# Side-chain changes in a minibinder for an Arthrobacter MarR regulator

A lone phenylalanine is the only aromatic residue in this largely helical site on a MarR family transcriptional regulator from Arthrobacter. Around it lie other nonpolar side chains, mixed with acidic and basic ones. The binder is a 72-residue minibinder with three helices.

Target sequence: MTPRGPILEHPQREGEGGTVTTNTEGATVKDAAVPRRALKKAELIAWRELHDTTAALSRRMGGVLGASNLSAQDYEIMMALSEAEDRSMRSSELASAVNWERSRLSHHIGRMERRALVRREECPTDNRGAIVCLTDDGADAFRRASVPQLKAVKALFADALTPEQLESLADILGSLKRHLDTA

Starting binder sequence: DDDDDDDDDDDEVEVLRWLADFVEEAARKYKKTGEPLSRTTRFFIRLFLLFRKDRPGLFSDVAELAVFLLKQ

Structure prediction before any mutation:
Amino acid sequence: MTPRGPILEHPQREGEGGTVTTNTEGATVKDAAVPRRALKKAELIAWRELHDTTAALSRRMGGVLGASNLSAQDYEIMMALSEAEDRSMRSSELASAVNWERSRLSHHIGRMERRALVRREECPTDNRGAIVCLTDDGADAFRRASVPQLKAVKALFADALTPEQLESLADILGSLKRHLDTA
Amino acid sequence: DDDDDDDDDDDEVEVLRWLADFVEEAARKYKKTGEPLSRTTRFFIRLFLLFRKDRPGLFSDVAELAVFLLKQ
């Protein structure tokens, strides 16, 4: 028995220890019957490097889009529409696919429609759920922008990795994605 | 000889070839596993068909594979 921790040198503590044990709302991992291990230095470094590196890649890829007269937001919407059968999606599904609020998406779609990149159609069965369609001009603009984009993916990302590193990365990202989908 | 300076057109054909290789690999994986195609795989197959639209004489056998895969 070594009473180093439980007997505080301060008769009353306003600092750290006592208030931690009084957090009853949104119980933390510390409230579990079995304590979880602390976050390790290597894990923090990996997280910081992941965050910084993906941000740098995103910045460089966005610069490439500027030459195509498309914003990253334009391209994200066009990509989601291109993934869909018939190059169309209900506006609510599109908002979910790109993780935008519906009002923000509706405003942006209006700007893209004025540029003839998309058009909106009334849903035959639900007038509140407009269908957003990539026009032929929009599909062509997306194809043309995708050339420098895919070349940049090769130059900035793929060429930096060995085949073994790419396989490891895919496994790592798969593990993270599965965890996020179930957490 | 065709010593052209149409680098943009050559770049589009180069990307089309990359996408054609991807479609063939997706077909091999589907033949081996029978697993449903992922969203990402379907996207790149559709992108292949989009790039090929203005070049209907290129990769006709791969285009048939692409259409088959999208129906699965």
């Amino acid at each position: 028995m070594t009473p180093r921790g439980p007997i505080l040198e301060h008769p009353q503590r306003e600092g750290e220890g006592g208030t931690v044990t009084t957090n009853t709302e949104g119980a933390t991992v510390k409230d579990a019957a079995v304590p979880r291990r602390a976050l390790k230095k290597a894990e923090l470094i990996a997280w910081r490097e992941l965050h910084d590196t993906t941000a740098a890649l995103s910045r460089r890829m966005g610069g490439v889009l500027g030459a195509s007269n498309l914003s990253a937001q334009d391209y994200e919407i066009m990509m989601a529409l291109s993934e869909a059968e018939d190059r169309s999606m209900r506006s609510s599904e599109l908002a979910s696919a790109v993780n935008w609020e519906r009002s923000r998406l509706s405003h942006h779609i209006g700007r893209m429609e004025r540029r003839a990149l998309v058009r909106r159609e009334e849903c035959p069965t639900d007038n509140r759920g407009a269908i957003v369609c990539l026009t032929d001009d929009g599909a062509d603009a997306f194809r043309r922008a995708s050339v420098p984009q895919l070349k940049a993916v090769k130059a900035l990302f793929a060429d930096a990795l060995t085949p073994e590193q790419l396989e490891s990365l895919a496994d790592i990202l798969g593990s993270l994605k599965r965890h996020l989908d179930t957490a | 000889d065709d010593d052209d300076d149409d680098d943009d057109d050559d770049d589009e054909v180069e990307v089309l070839r990359w996408l054609a290789d991807f479609v063939e690999e997706a077909a091999r994986k589907y033949k081996k596993t029978g697993e449903p195609l992922s969203r990402t795989t379907r996207f790149f197959i559709r992108l292949f068909l989009l790039f090929r639209k203005d070049r209907p004489g290129l990769f006709s056998d791969v285009a048939e594979l692409a259409v088959f895969l999208l129906k699965q």

At the start, the binder's first helix faces the target's V147, L150, K151 and K154. Its second helix lies across the target's phenylalanine, F142, along with M79, E83 and R143. All structures and binding outcomes here are computational estimates, and none has been measured.

## D9E, K32R and D54A

How do two conservative changes fare alongside an aspartate trimmed to alanine?

The mutant ranks higher than the starting design, and all three changes are carried forward. Binder positions 9 and 32 have no lasting contact with the target. In the second helix, D54 forms a salt bridge with the target's R143 but also sits near its like-charged D140. A54 simply rests against R143. Elsewhere, the binder's E12 gains contact with V147, and its R55 no longer lies close to R143. Relief of charge repulsion may explain the gain, though D54A is not tested alone.

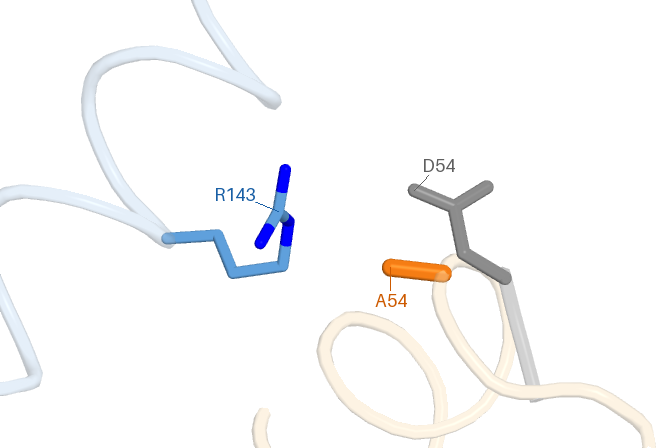
D54A beside the target's R143, with the old side chain in gray, the new one in orange and target residues in blue. Throughout, dashed lines are the polar contacts of just the one model drawn; only those that persist from model to model count as bonds in the text.

## V13I, R17G and W18D

What follows from these three changes in the first helix?

They are predicted to be deleterious and are dropped. The binder's W18 lies against the target's L150, K151 and K154, whereas D18 only grazes K154. A broad indole ring can cover both a leucine and the nonpolar stems of lysines, which a short aspartate cannot. Positions 13 and 17 stay off the target, although glycine may also destabilize the helix.

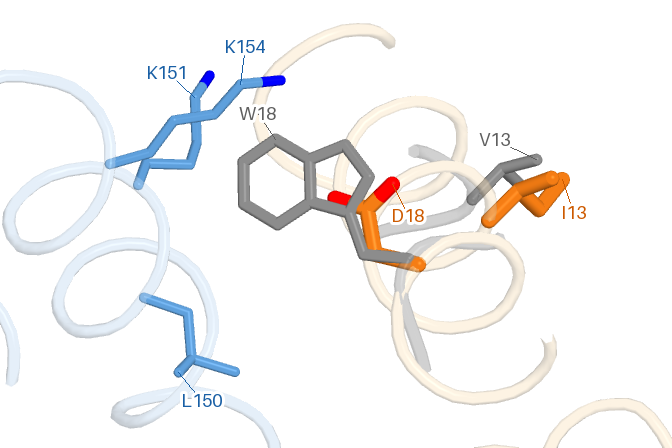
W18D and V13I, shown with the target's L150, K151 and K154.

## D11E, L50F and F51Y

Does the site accept three slightly larger side chains?

The mutant ranks far lower than the best design so far and is discarded. It cannot be placed reliably on the target, so its contacts are unknown. Beforehand, the binder's D11 pairs with K151, L50 touches A139, F142 and R143, and F51 touches R143, S146 and V147. Crowding by the new ring or hydroxyl is plausible, but no single change can be blamed.

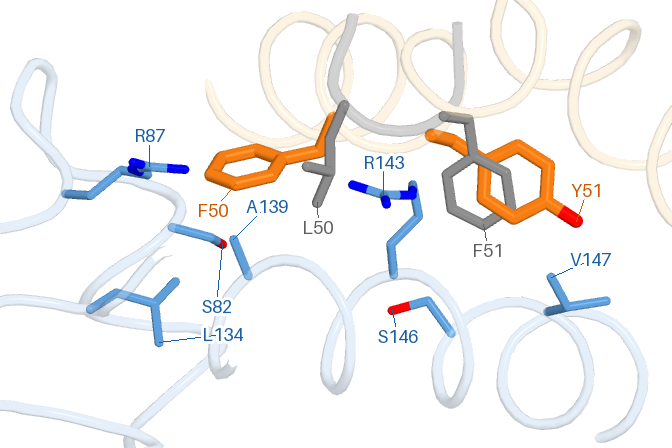
L50F and F51Y, with target residues including A139, R143, S146 and V147.

## R17A, W18E and V67E

How does glutamate do at position 18, together with two other changes?

This mutant is expected to be a weaker binder and is not kept. The binder's E18 makes a salt bridge with the target's K154 but gives up the tryptophan's contacts with L150 and K151. Positions 17 and 67 remain outside the interface. An exposed ion pair seems a poor trade for broad nonpolar coverage.

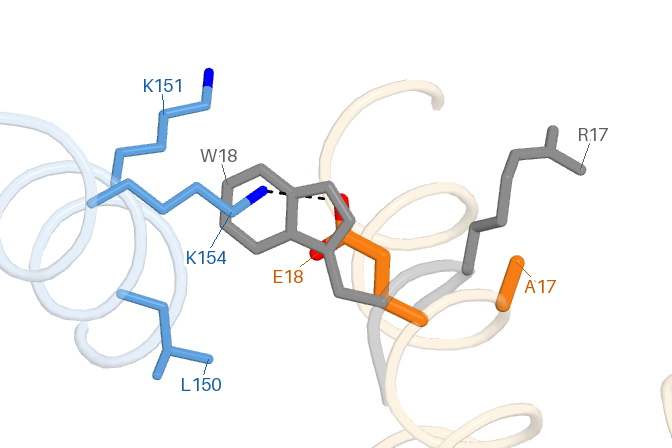
W18E and R17A, with the target's L150, K151 and K154.

## D11W and A54Q

What happens with more bulk at positions 11 and 54?

The pair is computed to be unfavorable and is set aside. The binder's W11 touches the target's V147 and K151 but cannot form the aspartate's salt bridge, and W18 loses contact with K151. Q54 still rests on R143, as alanine does. The contacts point to the region around K151, without clearing the glutamine.

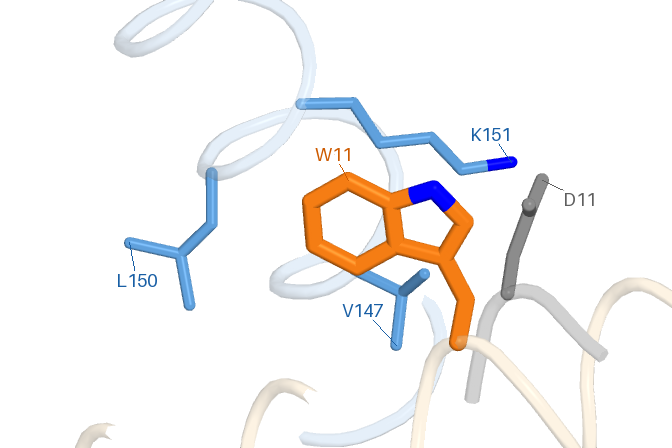
D11W near the target's V147, L150 and K151.

## D11V, F43K and F51W

How does the design respond to valine, lysine and tryptophan at these positions?

The combination is predicted to be severely damaging and is dropped. The binder's F43 spans the target's M79, E83 and F142, while K43 reaches only E83. V11 loses the salt bridge to K151, and W51 keeps the neighbors that F51 has. The binder also shifts: its D8 now pairs with K151, but E12 loses its bridge to R143 and W18 leaves L150. Uncovering M79 and F142 is one likely cost among several.

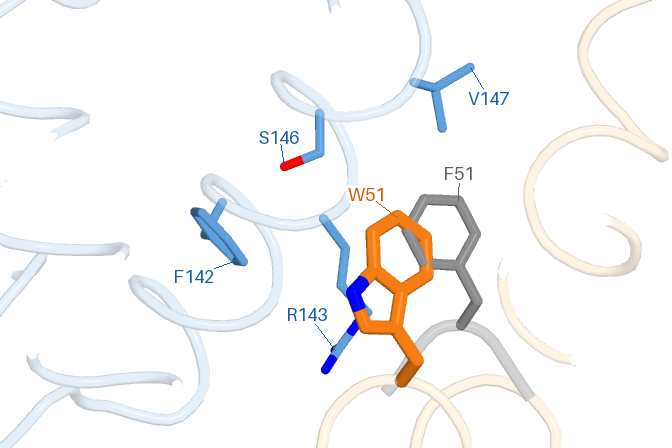
F51W with the target's F142, R143, S146 and V147.

## E12Q and V15E

What if the first helix loses an acid at position 12 and gains one at 15?

The mutant is expected to be a much weaker binder and is not kept. No dependable model of the complex emerges. In the best design so far, the binder's E12 pairs with the target's R143, and both E12 and V15 touch V147. Glutamine cannot make that salt bridge, and a charge at position 15 would face a nonpolar surface, so either could be responsible.

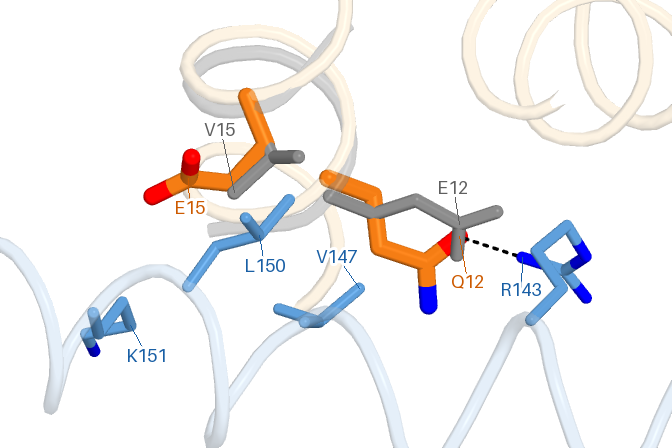
V15E and E12Q, with the target's R143, V147, L150 and K151.

## E12A, F43Q and F44M

What is the effect of replacing a glutamate and two neighboring phenylalanines?

It is computed to be highly unfavorable, and the changes are discarded. The binder's Q43 hydrogen-bonds to the target's E83 but leaves M79 and F142. A12 has no bridge to R143 and only brushes V147, while M44 loses a faint contact with L150. The salt bridge from the binder's R39 to E83 also disappears. One new hydrogen bond apparently cannot offset these losses.

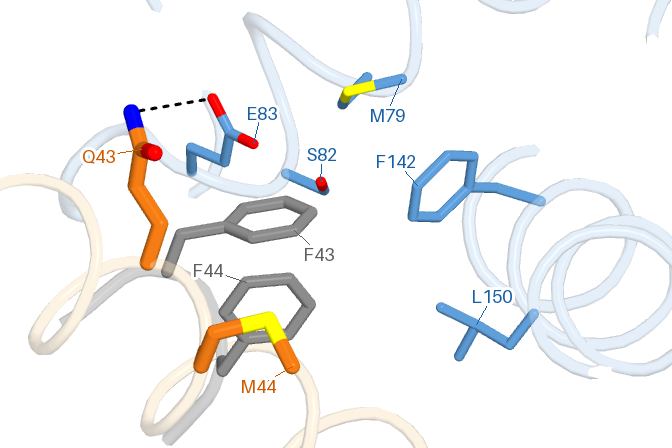
F43Q and F44M, with the target's M79, S82, E83, F142 and L150.

## L16F and K31A

What comes of enlarging a leucine and shortening a lysine?

The pair is predicted to be beneficial, and this mutant becomes the best design so far. Neither binder position holds a contact with the target, before or after. Yet the binder's V15 now also reaches L150 and K151, and its L47 reaches S146. The changes may adjust how the helices sit together, but the contacts do not show how, or which change matters.

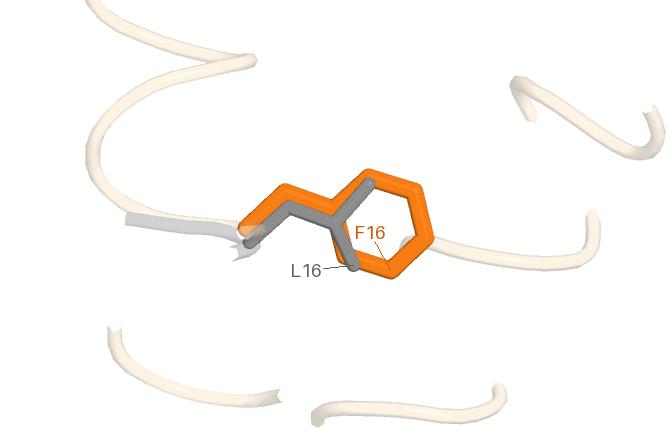
L16F, with no target residue near enough to be drawn.

## D11N, R39Y and F44M

How does the mutant fare when two charged residues become neutral and F44 becomes methionine?

It ranks lower, so the changes are dropped. The binder's N11 hydrogen-bonds to the target's K151 in place of a salt bridge. Y39 loses the arginine's pairing with E83, M44 leaves L150, and L47 slips off S146. Giving up charge pairs on both helices is a reasonable explanation.

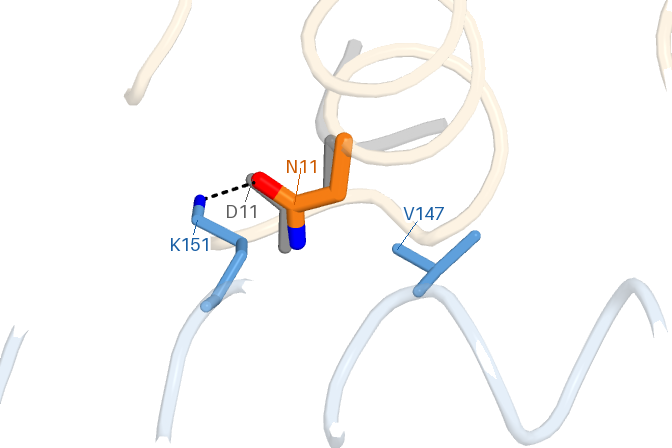
D11N beside the target's V147 and K151.

## D11R and A54G

What do arginine at position 11 and glycine at 54 bring?

Together they are predicted to be strongly deleterious and are not retained. The binder's R11 replaces the acid that pairs with the target's K151 and only skims V147. G54 loses alanine's contact with R143, and glycine tends to loosen a helix. Both changes may contribute.

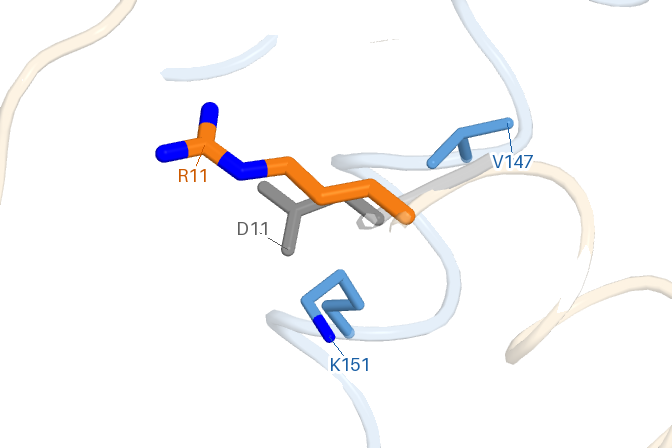
D11R with the target's V147 and K151.

## D11K and F44E

What results from a new positive charge in the first helix and a negative one in the second?

The mutant is expected to bind more weakly and is set aside. The binder's K11 still touches the target's K151, but two lysines cannot form a salt bridge. E44 loses the light contact with L150 and might also disturb the binder's own packing.

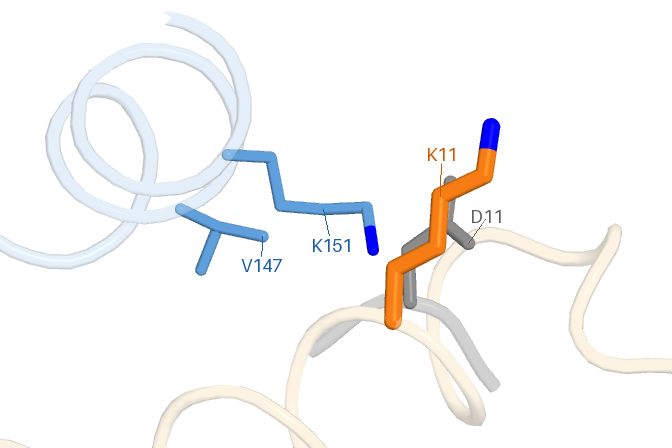
D11K next to the target's V147 and K151.

## D11Y and F43N

What if position 11 gains a ring while position 43 loses one?

The mutant ranks far lower and is discarded. The binder's Y11 lies against the target's V147 and K151 without a salt bridge, and E14 loses its own bridge to K151. V15 withdraws from L150 and K151. N43, like glutamine earlier, hydrogen-bonds to E83 but leaves M79 and F142, which again suggests that this patch suits a nonpolar partner.

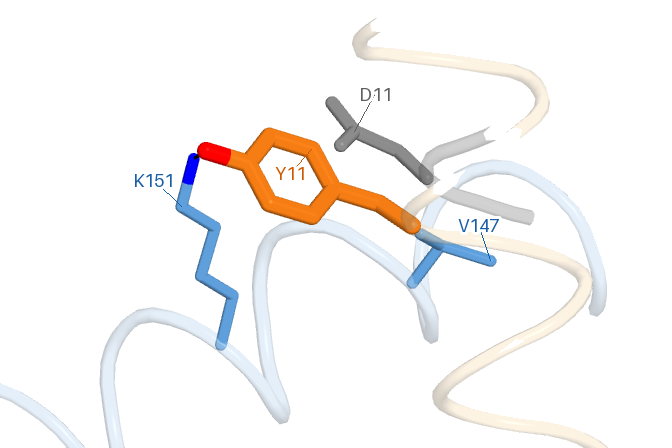
D11Y alongside the target's V147 and K151.

## D21E, R55H and V62A

How do changes in the first helix, a loop and the third helix add up?

They are predicted to be about neutral, and the best design so far stands. None of these binder positions engages the target, which may explain the tolerance. The binder's L50 does lose contact with A139 and R143, with no clear effect on the ranking.

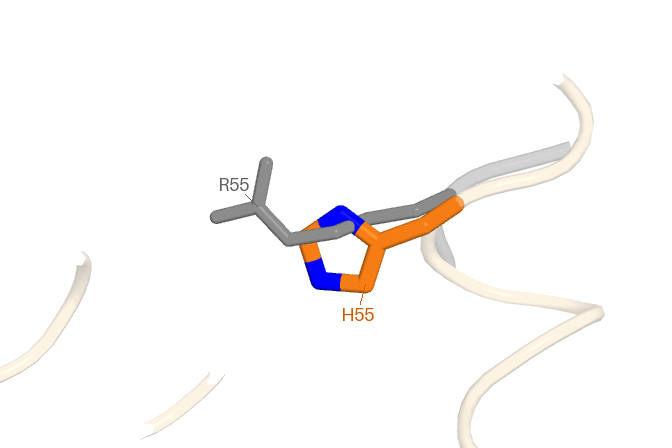
R55H, with no target residue close enough to show.

## W18N and F44M

What happens when asparagine and methionine replace two aromatic residues?

The pair is computed to be very unfavorable and is dropped. The binder's N18 keeps none of the tryptophan's contacts, and M44 leaves the target's L150. Nearby, E14 loses its bridge to K151, and V15 loses L150 and K151. As with aspartate and glutamate, the missing ring is the likeliest cause, perhaps because it helps seat the first helix.

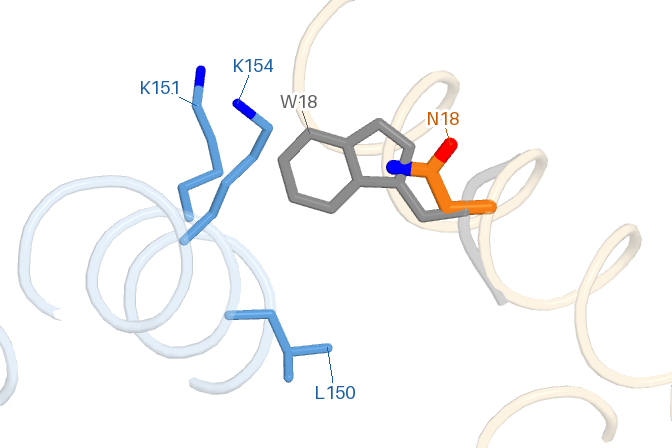
W18N with the target's L150, K151 and K154.

## L50D and F51V

How does the second helix fare with smaller side chains at these adjacent positions?

The mutant is expected to be a far weaker binder and is not kept. The binder's D50 and V51 only graze the target's R143, losing A139, S146 and V147 between them, and A54 also leaves R143. A new contact between the binder's L19 and L150 does not compensate. Smaller side chains probably leave this surface poorly covered, and aspartate forms no salt bridge with the arginine.

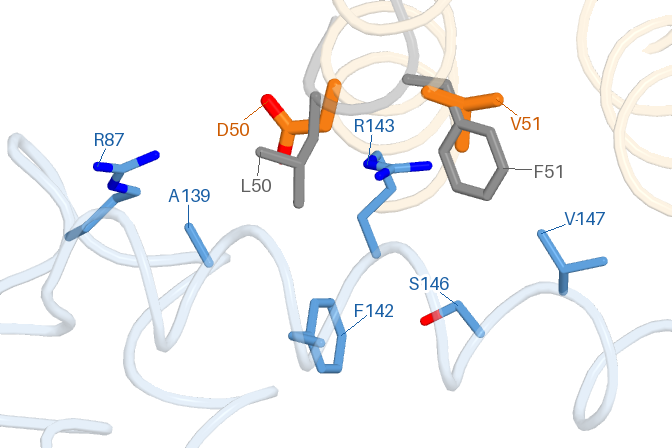
L50D and F51V, with target residues including A139, R143, S146 and V147.

## What this target wants from a binder

The best design overall carries D9E, L16F, K31A, K32R and D54A. It ranks far higher than the start, and its interface is predicted with confidence.

Final binder sequence: DDDDDDDDEDDEVEVFRWLADFVEEAARKYARTGEPLSRTTRFFIRLFLLFRKARPGLFSDVAELAVFLLKQ

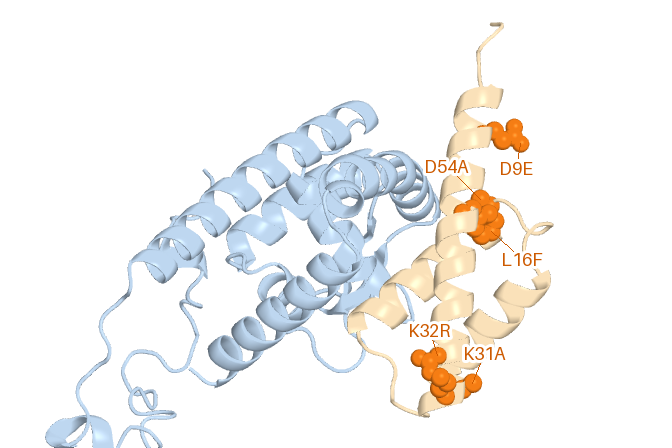
The final complex, with the target in pale blue, the binder in pale orange and side chains that differ from the start as orange spheres.

Every mutant combines changes, so preferences at single positions are inferences. The predictions favor a nonpolar center on the binder: tryptophan at 18 over the target's L150, K151 and K154, valine at 15 beside V147, and phenylalanine at 43 over M79 and F142. Leucines at 47 and 50 and phenylalanine at 51 cover the stretch from A139 to V147, with a small alanine at 54 against R143.

Around this center, the predictions favor complementary charges. The binder's D11 and E14 pair with the target's K151, E12 with R143, and R39 with E83. Every mutant that replaces D11 ranks lower, including the one with glutamate, so length may matter there as well as charge.

The predictions argue against polar or charged residues at binder positions 15, 18 and 43, against a positive charge at 11, and against removing the acid at 12. They also disfavor enlarging or shrinking positions 50 and 51 together.